Minibinder variants against Alicyclobacillus shikimate kinase

The starting design is a 71-residue minibinder that meets shikimate kinase from Alicyclobacillus mainly through three strands and their loops.

Starting design: RELTDAEYRQALDDAEYDPDLEEKSFLVGLKFTDGDESYNVLIEAPFDYRREGQEAKLLALAREAYDAARQ

Target: MQRLALIGFMASGKSTVGEVVATRLDVPFVDLDRYVETKTGMTIPDIFVTLGEQRFRAIESEALRAIGRDMQCVVLATGGGAIVHPANRELLKASFTTVYLRAKPETILDRLKNAATQRPLLQVGGDPVQRVRDLLMQRQSWYEDVASWIVDVDHGSVEEIAQSVIETAIGE

Backbone model:
């Protein structure tokens, strides 16, 4: 096992679990969004405003390709939307062992429930809770198609989930 | 505890931005830490919020969401 990628929706624990897994395996941890921001010197929203969505996706794919080519051992956490772009799906399948950190919509929403129900001052697209349900349903088959392994994250601590990832993907 | 404007801006910089192309907006996952307590907050921001002069509104929304979450 040389390159491990964690995929999943926001609040599934990709970065927190990924950091623990990387520590236990004594390999680098990379968060793809932070990698892109470091390479460009721009935040993700600045990239969208300044360069546009197409350029962001190209930069994201170039980063995935570089990590998969240049790093022999790594734990990579992707952003929740990386799976939407077909080129990213192909790169993940070609260069990584990918683990889908799968959470039910209720689990994602419960993890976000500590936030107030918000009434955004500038509303786009309606109900954020329904958006979460719709996006999860839309993306489910892509996560499942890309993943070598699925680990359910609805229960257990970060440490227990990290151990499950290691046992499943590494075999101990 | 009450967070500074710089802390809210840092949370927005560190947040997970999940773009939705049909809606032309991000779902924004913010994480706030106060001692042993951790708060995960969901807000929504249009792709061009910075160009449209919406940064102050997004900051206010983040503050409102954090304040509500820690009650």
């Amino acid at each position: 096992m040389q390159r491990l990628a964690l995929i999943g929706f926001m609040a599934s624990g990709k970065s927190t679990v990924g950091e623990v897994v990387a520590t236990r395996l004594d390999v680098p941890f990379v968060d793809l969004d932070r990698y892109v921001e470091t390479k460009t010197g721009m935040t993700i929203p600045d990239i969208f405003v300044t360069l546009g969505e197409q350029r962001f996706r190209a930069i994201e794919s170039e980063a995935l390709r570089a990590i998969g080519r240049d790093m022999q051992c790594v734990v990579l956490a992707t952003g929740g939307g990386a799976i939407v772009h077909p080129a990213n799906r192909e790169l993940l399948k070609a260069s990584f062992t990918t683990v889908y950190l799968r959470a039910k919509p209720e689990t994602i929403l419960d993890r976000l429930k500590n936030a107030a129900t918000q009434r955004p001052l500038l509303q786009v697209g309606g109900d954020p809770v329904q958006r979460v349900r719709d996006l999860l349903m839309q993306r489910q088959s892509w996560y499942e198609d890309v993943a070598s392994w699925i680990v359910d994250v609805d229960h257990g601590s970060v440490e227990e989930i990290a151990q499950s990832v290691i046992e499943t993907a590494i075999g101990e | 505890r009450e967070l500074t404007d710089a802390e809210y801006r840092q949370a927005l910089d560190d947040a997970e931005y999940d773009p939705d192309l049909e809606e032309k907006s991000f779902l924004v996952g913010l994480k706030f830490t106060d001692g042993d307590e951790s708060y995960n907050v969901l807000i929504e921001a249009p792709f061009d919020y910075r160009r449209e002069g919406q940064e102050a509104k997004l900051l206010a929304l983040a503050r409102e969401a954090y304040d509500a979450a820690r009650q």

The binder's acidic first strand faces basic side chains, with E16, D18 and D20 forming salt bridges to target K14, R139 and R131, respectively. On its second strand, F26 rests against target P45 and F48, and L27 against target M10, R131 and L135. All structures and binding outcomes here are computed, not measured. Edits always refer to the binder.

1. Q54->N shortens a loop residue that touches target L122. If this edit were made, binding would be expected to fall far below that of the starting design. The candidate cannot be placed reliably on the target, so the contacts do not explain so large an effect.

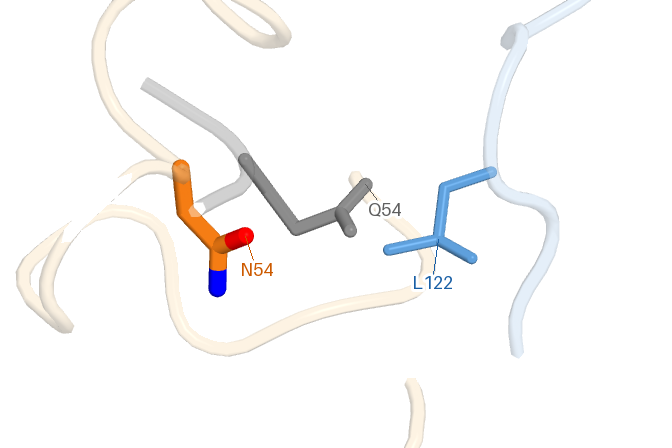
Q54->N overlaid on the earlier design's pose near target L122, with the old side chain gray, the new one orange and target residues blue. In every panel, a dashed line is a polar contact in that particular model; the discussion ignores those that don't recur across predictions.

2. E16->L replaces a first-strand glutamate that pairs with target K14, touches target M10 and hydrogen-bonds to the backbone of target G80. Predicted binding is down against the best design so far. No dependable pose emerges, but leucine can form neither the salt bridge nor the hydrogen bond, which is the likely cost.

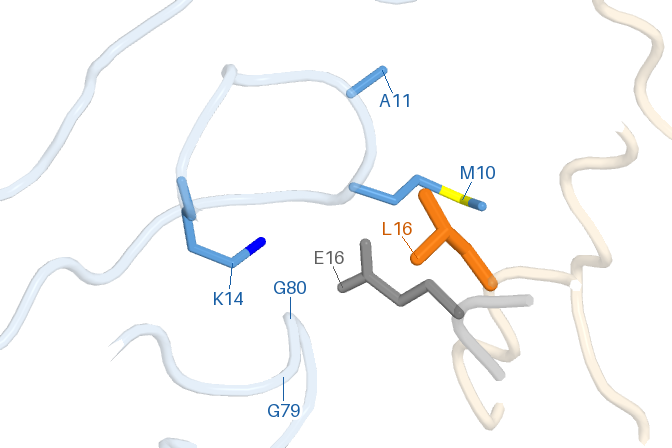
E16->L beside target M10, K14 and G80.

3. F26->V removes the second-strand ring that lies against target P45 and F48. The computed verdict is an impaired binder. Its placement is uncertain, though a short, branched valine plausibly covers less of this nonpolar patch than phenylalanine does.

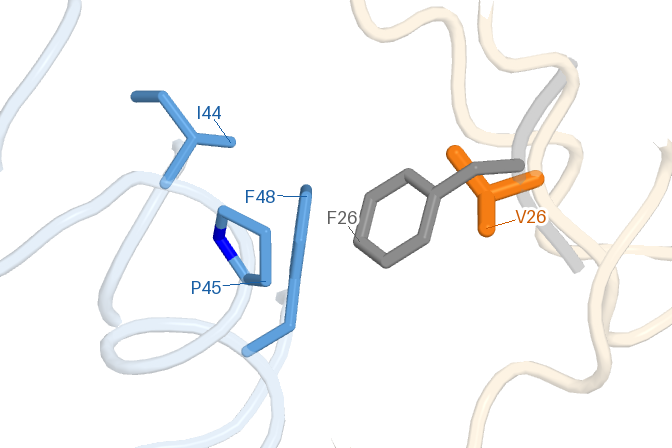
F26->V with target I44, P45 and F48.

4. L27->Y + Y49->L changes the leucine touching target M10, R131 and L135, along with a loop tyrosine touching target P45. With both edits, modelled binding would be severely compromised. The new contacts are unresolved. A bulky, more polar tyrosine may fit poorly at position 27, but either edit could be responsible.

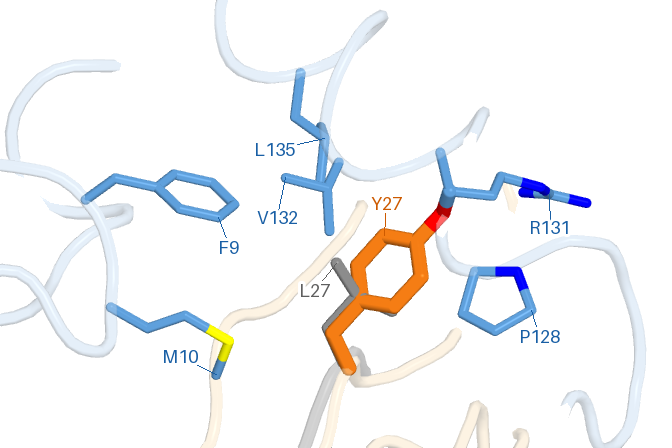
L27->Y among target M10, P128, R131, V132 and L135.

5. I43->Y puts an aromatic ring on the third strand, where isoleucine meets target Q118. Predicted binding is sharply down against the best design so far. There is no trustworthy pose to explain this, although the strand may favor the smaller, beta-branched residue.

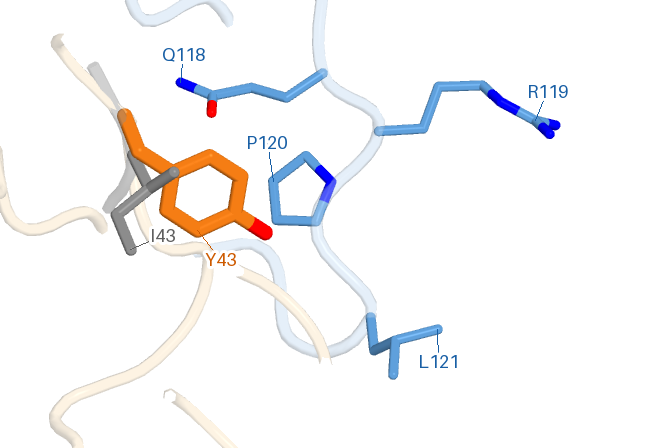
I43->Y overlaid on the earlier design's pose near target Q118, R119, P120 and L121.

6. P46->T replaces the third-strand proline that contacts target L122. The prediction is a weaker binder. The candidate has no well-defined position on the target. One possibility is that proline's rigidity helps set the path of the following loop, which also reaches the interface.

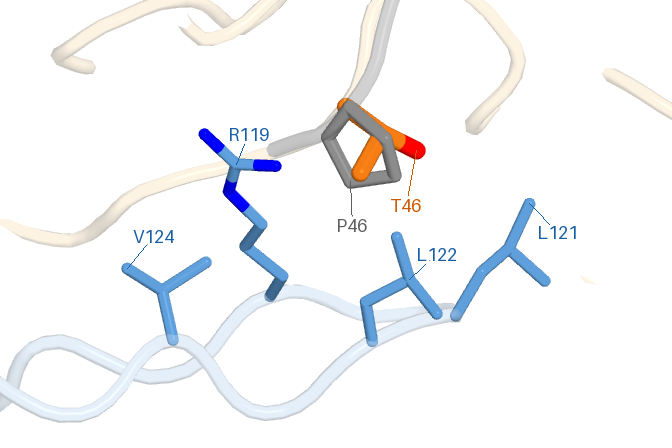
P46->T near target L121, L122 and V124.

7. D18->E adds a methylene to the first-strand acid that pairs with target R139. With this edit, binding is expected to improve, and the candidate becomes the best design so far. The pose shifts. Binder E18 keeps the salt bridge, lies against target F9, M10 and G80, and hydrogen-bonds to the backbone of target M10 and G81. Binder E16 gains a hydrogen bond to the backbone of target A11, and binder P19 meets target G80 and G81, while binder L27 leaves target L135. The extra length probably lets one carboxylate reach both the arginine and the loop backbones.

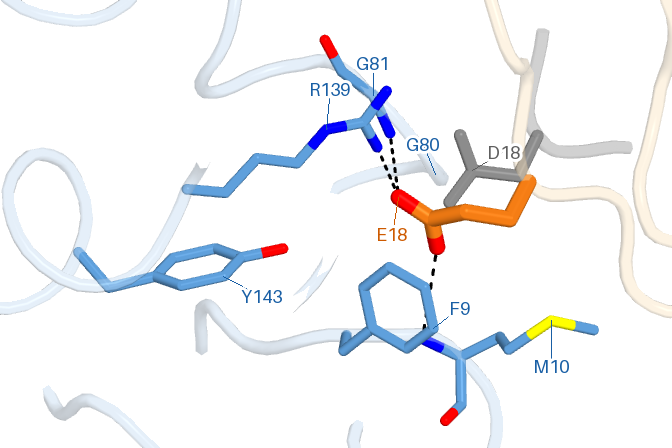
D18->E among target F9, M10, G80, G81 and R139.

8. L21->K + F26->S makes two nonpolar residues polar: a loop leucine beside target E53, and the ring on target P45 and F48. Computed binding drops steeply against the best design so far. The lysine only grazes target E53 despite their opposite charges, and the serine has no lasting contact. Lost ring packing probably contributes, as in candidate 3, though the lysine's share is unknown.

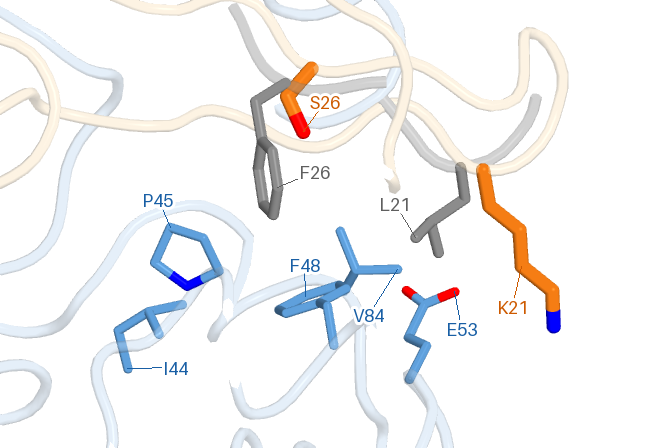
L21->K + F26->S with target P45, F48, E53 and V84.

9. D20->M replaces the aspartate that pairs with target R131 and touches target L135. The modelled verdict is a poorer binder. Methionine touches both residues, and binder E23 forms a salt bridge to target R131 instead. However, binder E18 loses its hydrogen bond to target M10, and binder P19 leaves target G80 and G81. The long side chain may unsettle its neighbors on the strand.

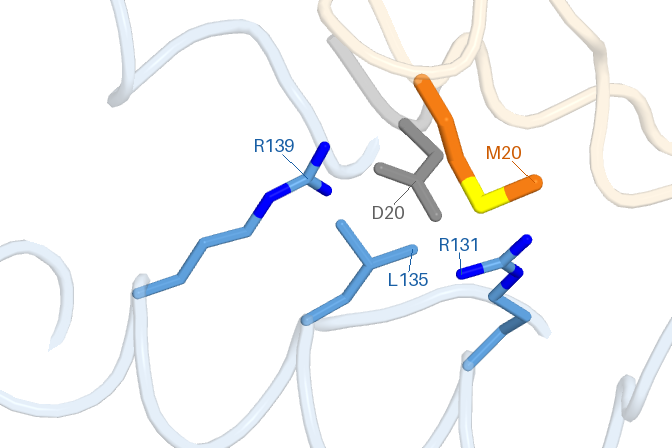
D20->M beside target R131, L135 and R139.

10. F47->M + L61->A alters a loop ring against target F48 and a second-helix leucine against target V124. If both edits were made, predicted binding would suffer. Methionine still meets target F48, but alanine hardly reaches target V124, and binder E44 loses contact with target P128. Either weaker aromatic packing or the space left by leucine could account for the decline.

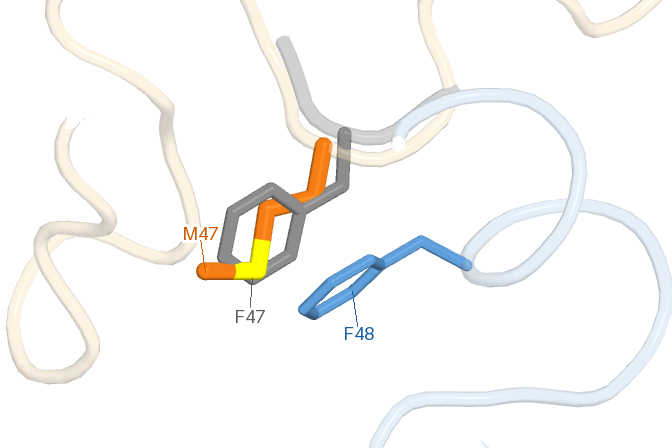
F47->M next to target F48.

11. R50->F replaces a loop arginine that touches target P45 and forms a salt bridge with target D46. Predicted binding is up against the best design so far, and the edit is carried forward with D18->E. Phenylalanine gives up the salt bridge but stays on target P45, while binder L42 gains a backbone hydrogen bond with target L112. A ring against proline may be worth more here than the charge pair.

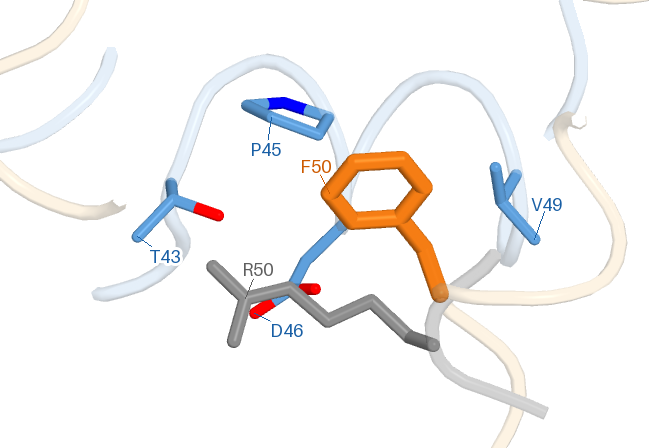
R50->F with target P45, D46 and V49.

12. E18->D + E22->S shortens the glutamate lodged among target F9, M10, G80, G81 and R139, and removes a loop acid now paired with target R131. The computed result is an impaired binder. Aspartate retains only the salt bridge to target R139, serine makes no consistent contact, and binder E16 loses its bond to target A11. This fits the need for reach inferred from candidate 7, although the serine may also cost something.

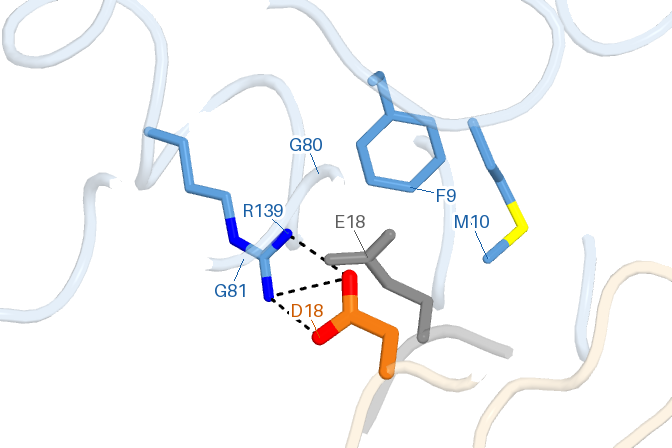
E18->D near target F9, M10, G80, G81 and R139.

13. E18->K reverses the charge of the glutamate that pairs with target R139 and bonds to the backbone of target G81. With lysine here, binding would be expected to weaken greatly. No reliable placement is found. Lysine is probably repelled by the arginine, and it cannot accept hydrogen bonds from the backbone.

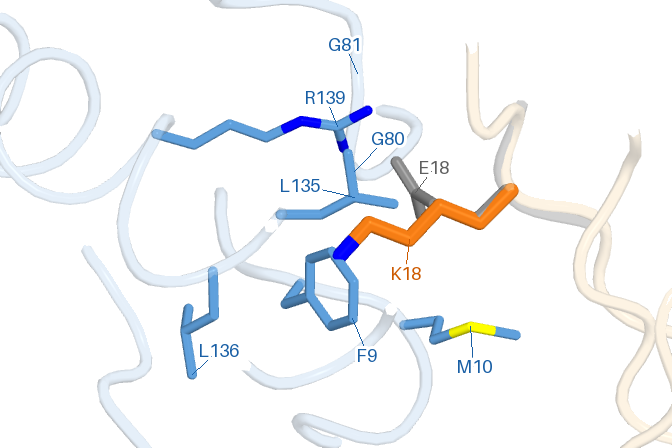
E18->K overlaid on the earlier design's pose near target M10, G80, G81 and R139.

14. V41->G + A68->E strips the side chain from a third-strand valine whose backbone bonds to that of target L112, and replaces a second-helix alanine just brushing target R119. Modelled binding rises against the best design so far, and both edits are kept. Glycine preserves the backbone bond, the glutamate only skims target K113 and R119, and binder P19 regains contact with target G80 and G81. Less crowding at the strand or an acid near basic residues could help, but neither edit is tested alone.

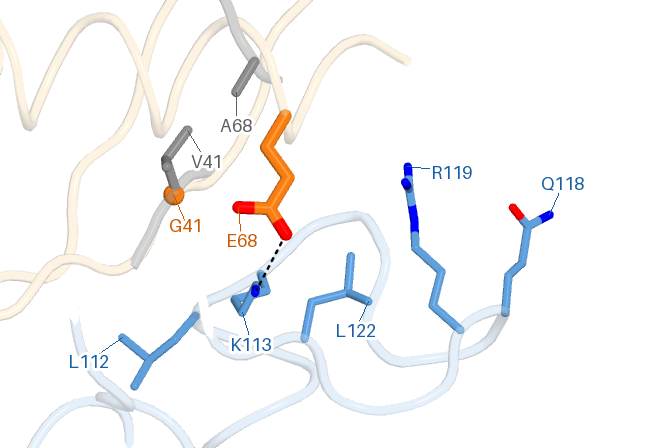
V41->G + A68->E with target L112, K113 and R119.

15. S38->Y + G41->F adds rings to the third strand, where serine lightly touches target N114 and glycine bonds to the backbone of target L112. The predicted verdict is a much weaker binder. The bond at position 41 survives, but tyrosine finds no stable partner and binder N40 loses a hydrogen bond to target N114. This stretch may have little room for bulk, though which ring matters is unclear.

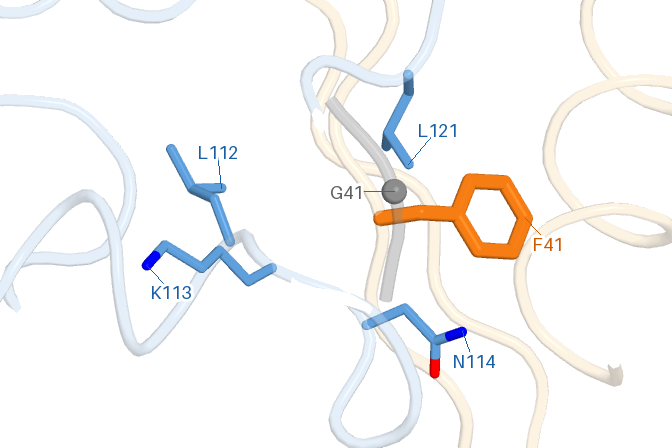
G41->F beside target L112, K113, N114 and L121.

16. E22->R + L27->F reverses a charge paired with target R131 and enlarges the leucine now nestled among target M10, P128, R131 and V132. If both edits were made, computed binding would be badly compromised. The arginine loses the salt bridge and only grazes target Q138. The phenylalanine trades target P128 for target L135, and binder L42 also leaves target P128. Charge repulsion and crowding are both plausible causes.

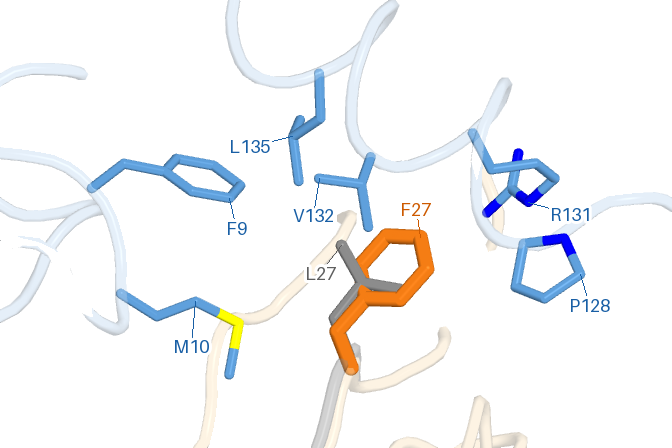
L27->F among target M10, P128, R131, V132 and L135.

17. E18->Q neutralizes the glutamate that pairs with target R139 and bonds to the backbone of target M10 and G81. Predicted binding is down against the best design so far. Glutamine occupies the same site and keeps the bond to target G81, but loses the salt bridge and the bond to target M10. The position appears to need charge as well as length.

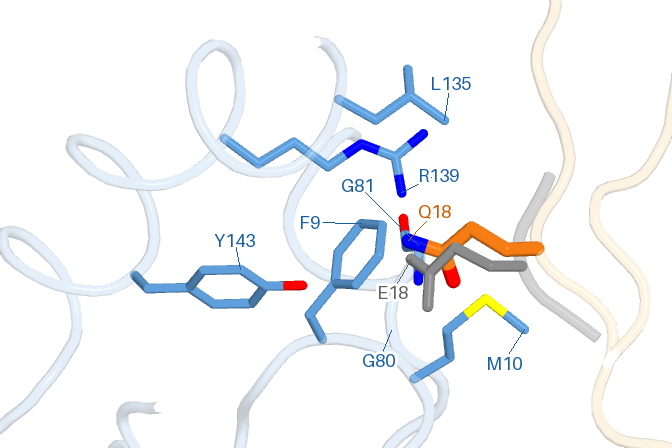
E18->Q with target F9, M10, G80, G81 and R139.

18. D20->T puts a small, neutral residue in place of the aspartate paired with target R131 and touching target L135. The computed verdict is a roughly equivalent binder, and the edit is not kept. Threonine touches both residues. Binder E23 and E44 gain salt bridges to target R131 as binder E22 loses its own. Nearby acids can apparently supply the charge, and threonine may be easier to accommodate than methionine.

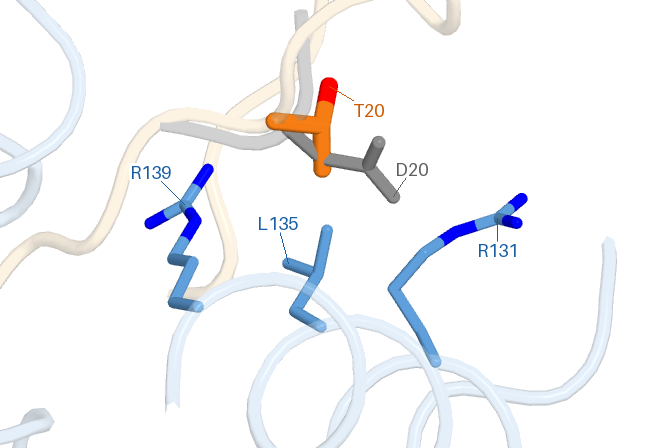
D20->T beside target R131, L135 and R139.

The best design overall is candidate 14, carrying D18->E + V41->G + R50->F + A68->E. Its predicted binding is far better than that of the starting design, and its interface is modelled with confidence.

Final design: RELTDAEYRQALDDAEYEPDLEEKSFLVGLKFTDGDESYNGLIEAPFDYFREGQEAKLLALAREAYDEARQ

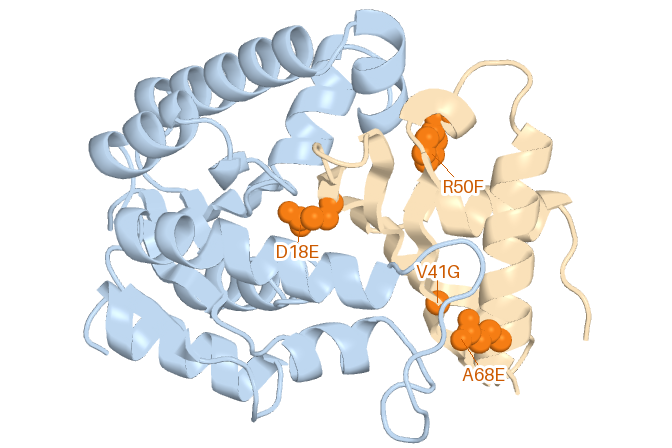
The whole final complex, with the target pale blue, the binder pale orange and side chains that differ from the start as orange spheres.

Against this target, the predictions favor glutamates at binder positions 16 and 18, facing target K14 and R139 and bonding to nearby loop backbones. The evidence is clearest at position 18, where aspartate seems too short, glutamine lacks the charge and lysine fares far worse. Target R131 draws on several binder acids, so position 20 accepts threonine as well as aspartate, though methionine is disfavored.

They also favor aromatic rings over target P45 and F48, with phenylalanine at binder positions 26 and 50 and, less certainly, 47. Paired edits support leucine at binder position 27, and glycine at 41 together with glutamate at 68, with the third strand pairing backbone to backbone with target L112 and N114. The predictions argue against adding large rings along that strand or making binder positions 21 and 22 basic in the combinations tried, and they favor retaining binder I43, P46 and Q54, although the contacts do not show why.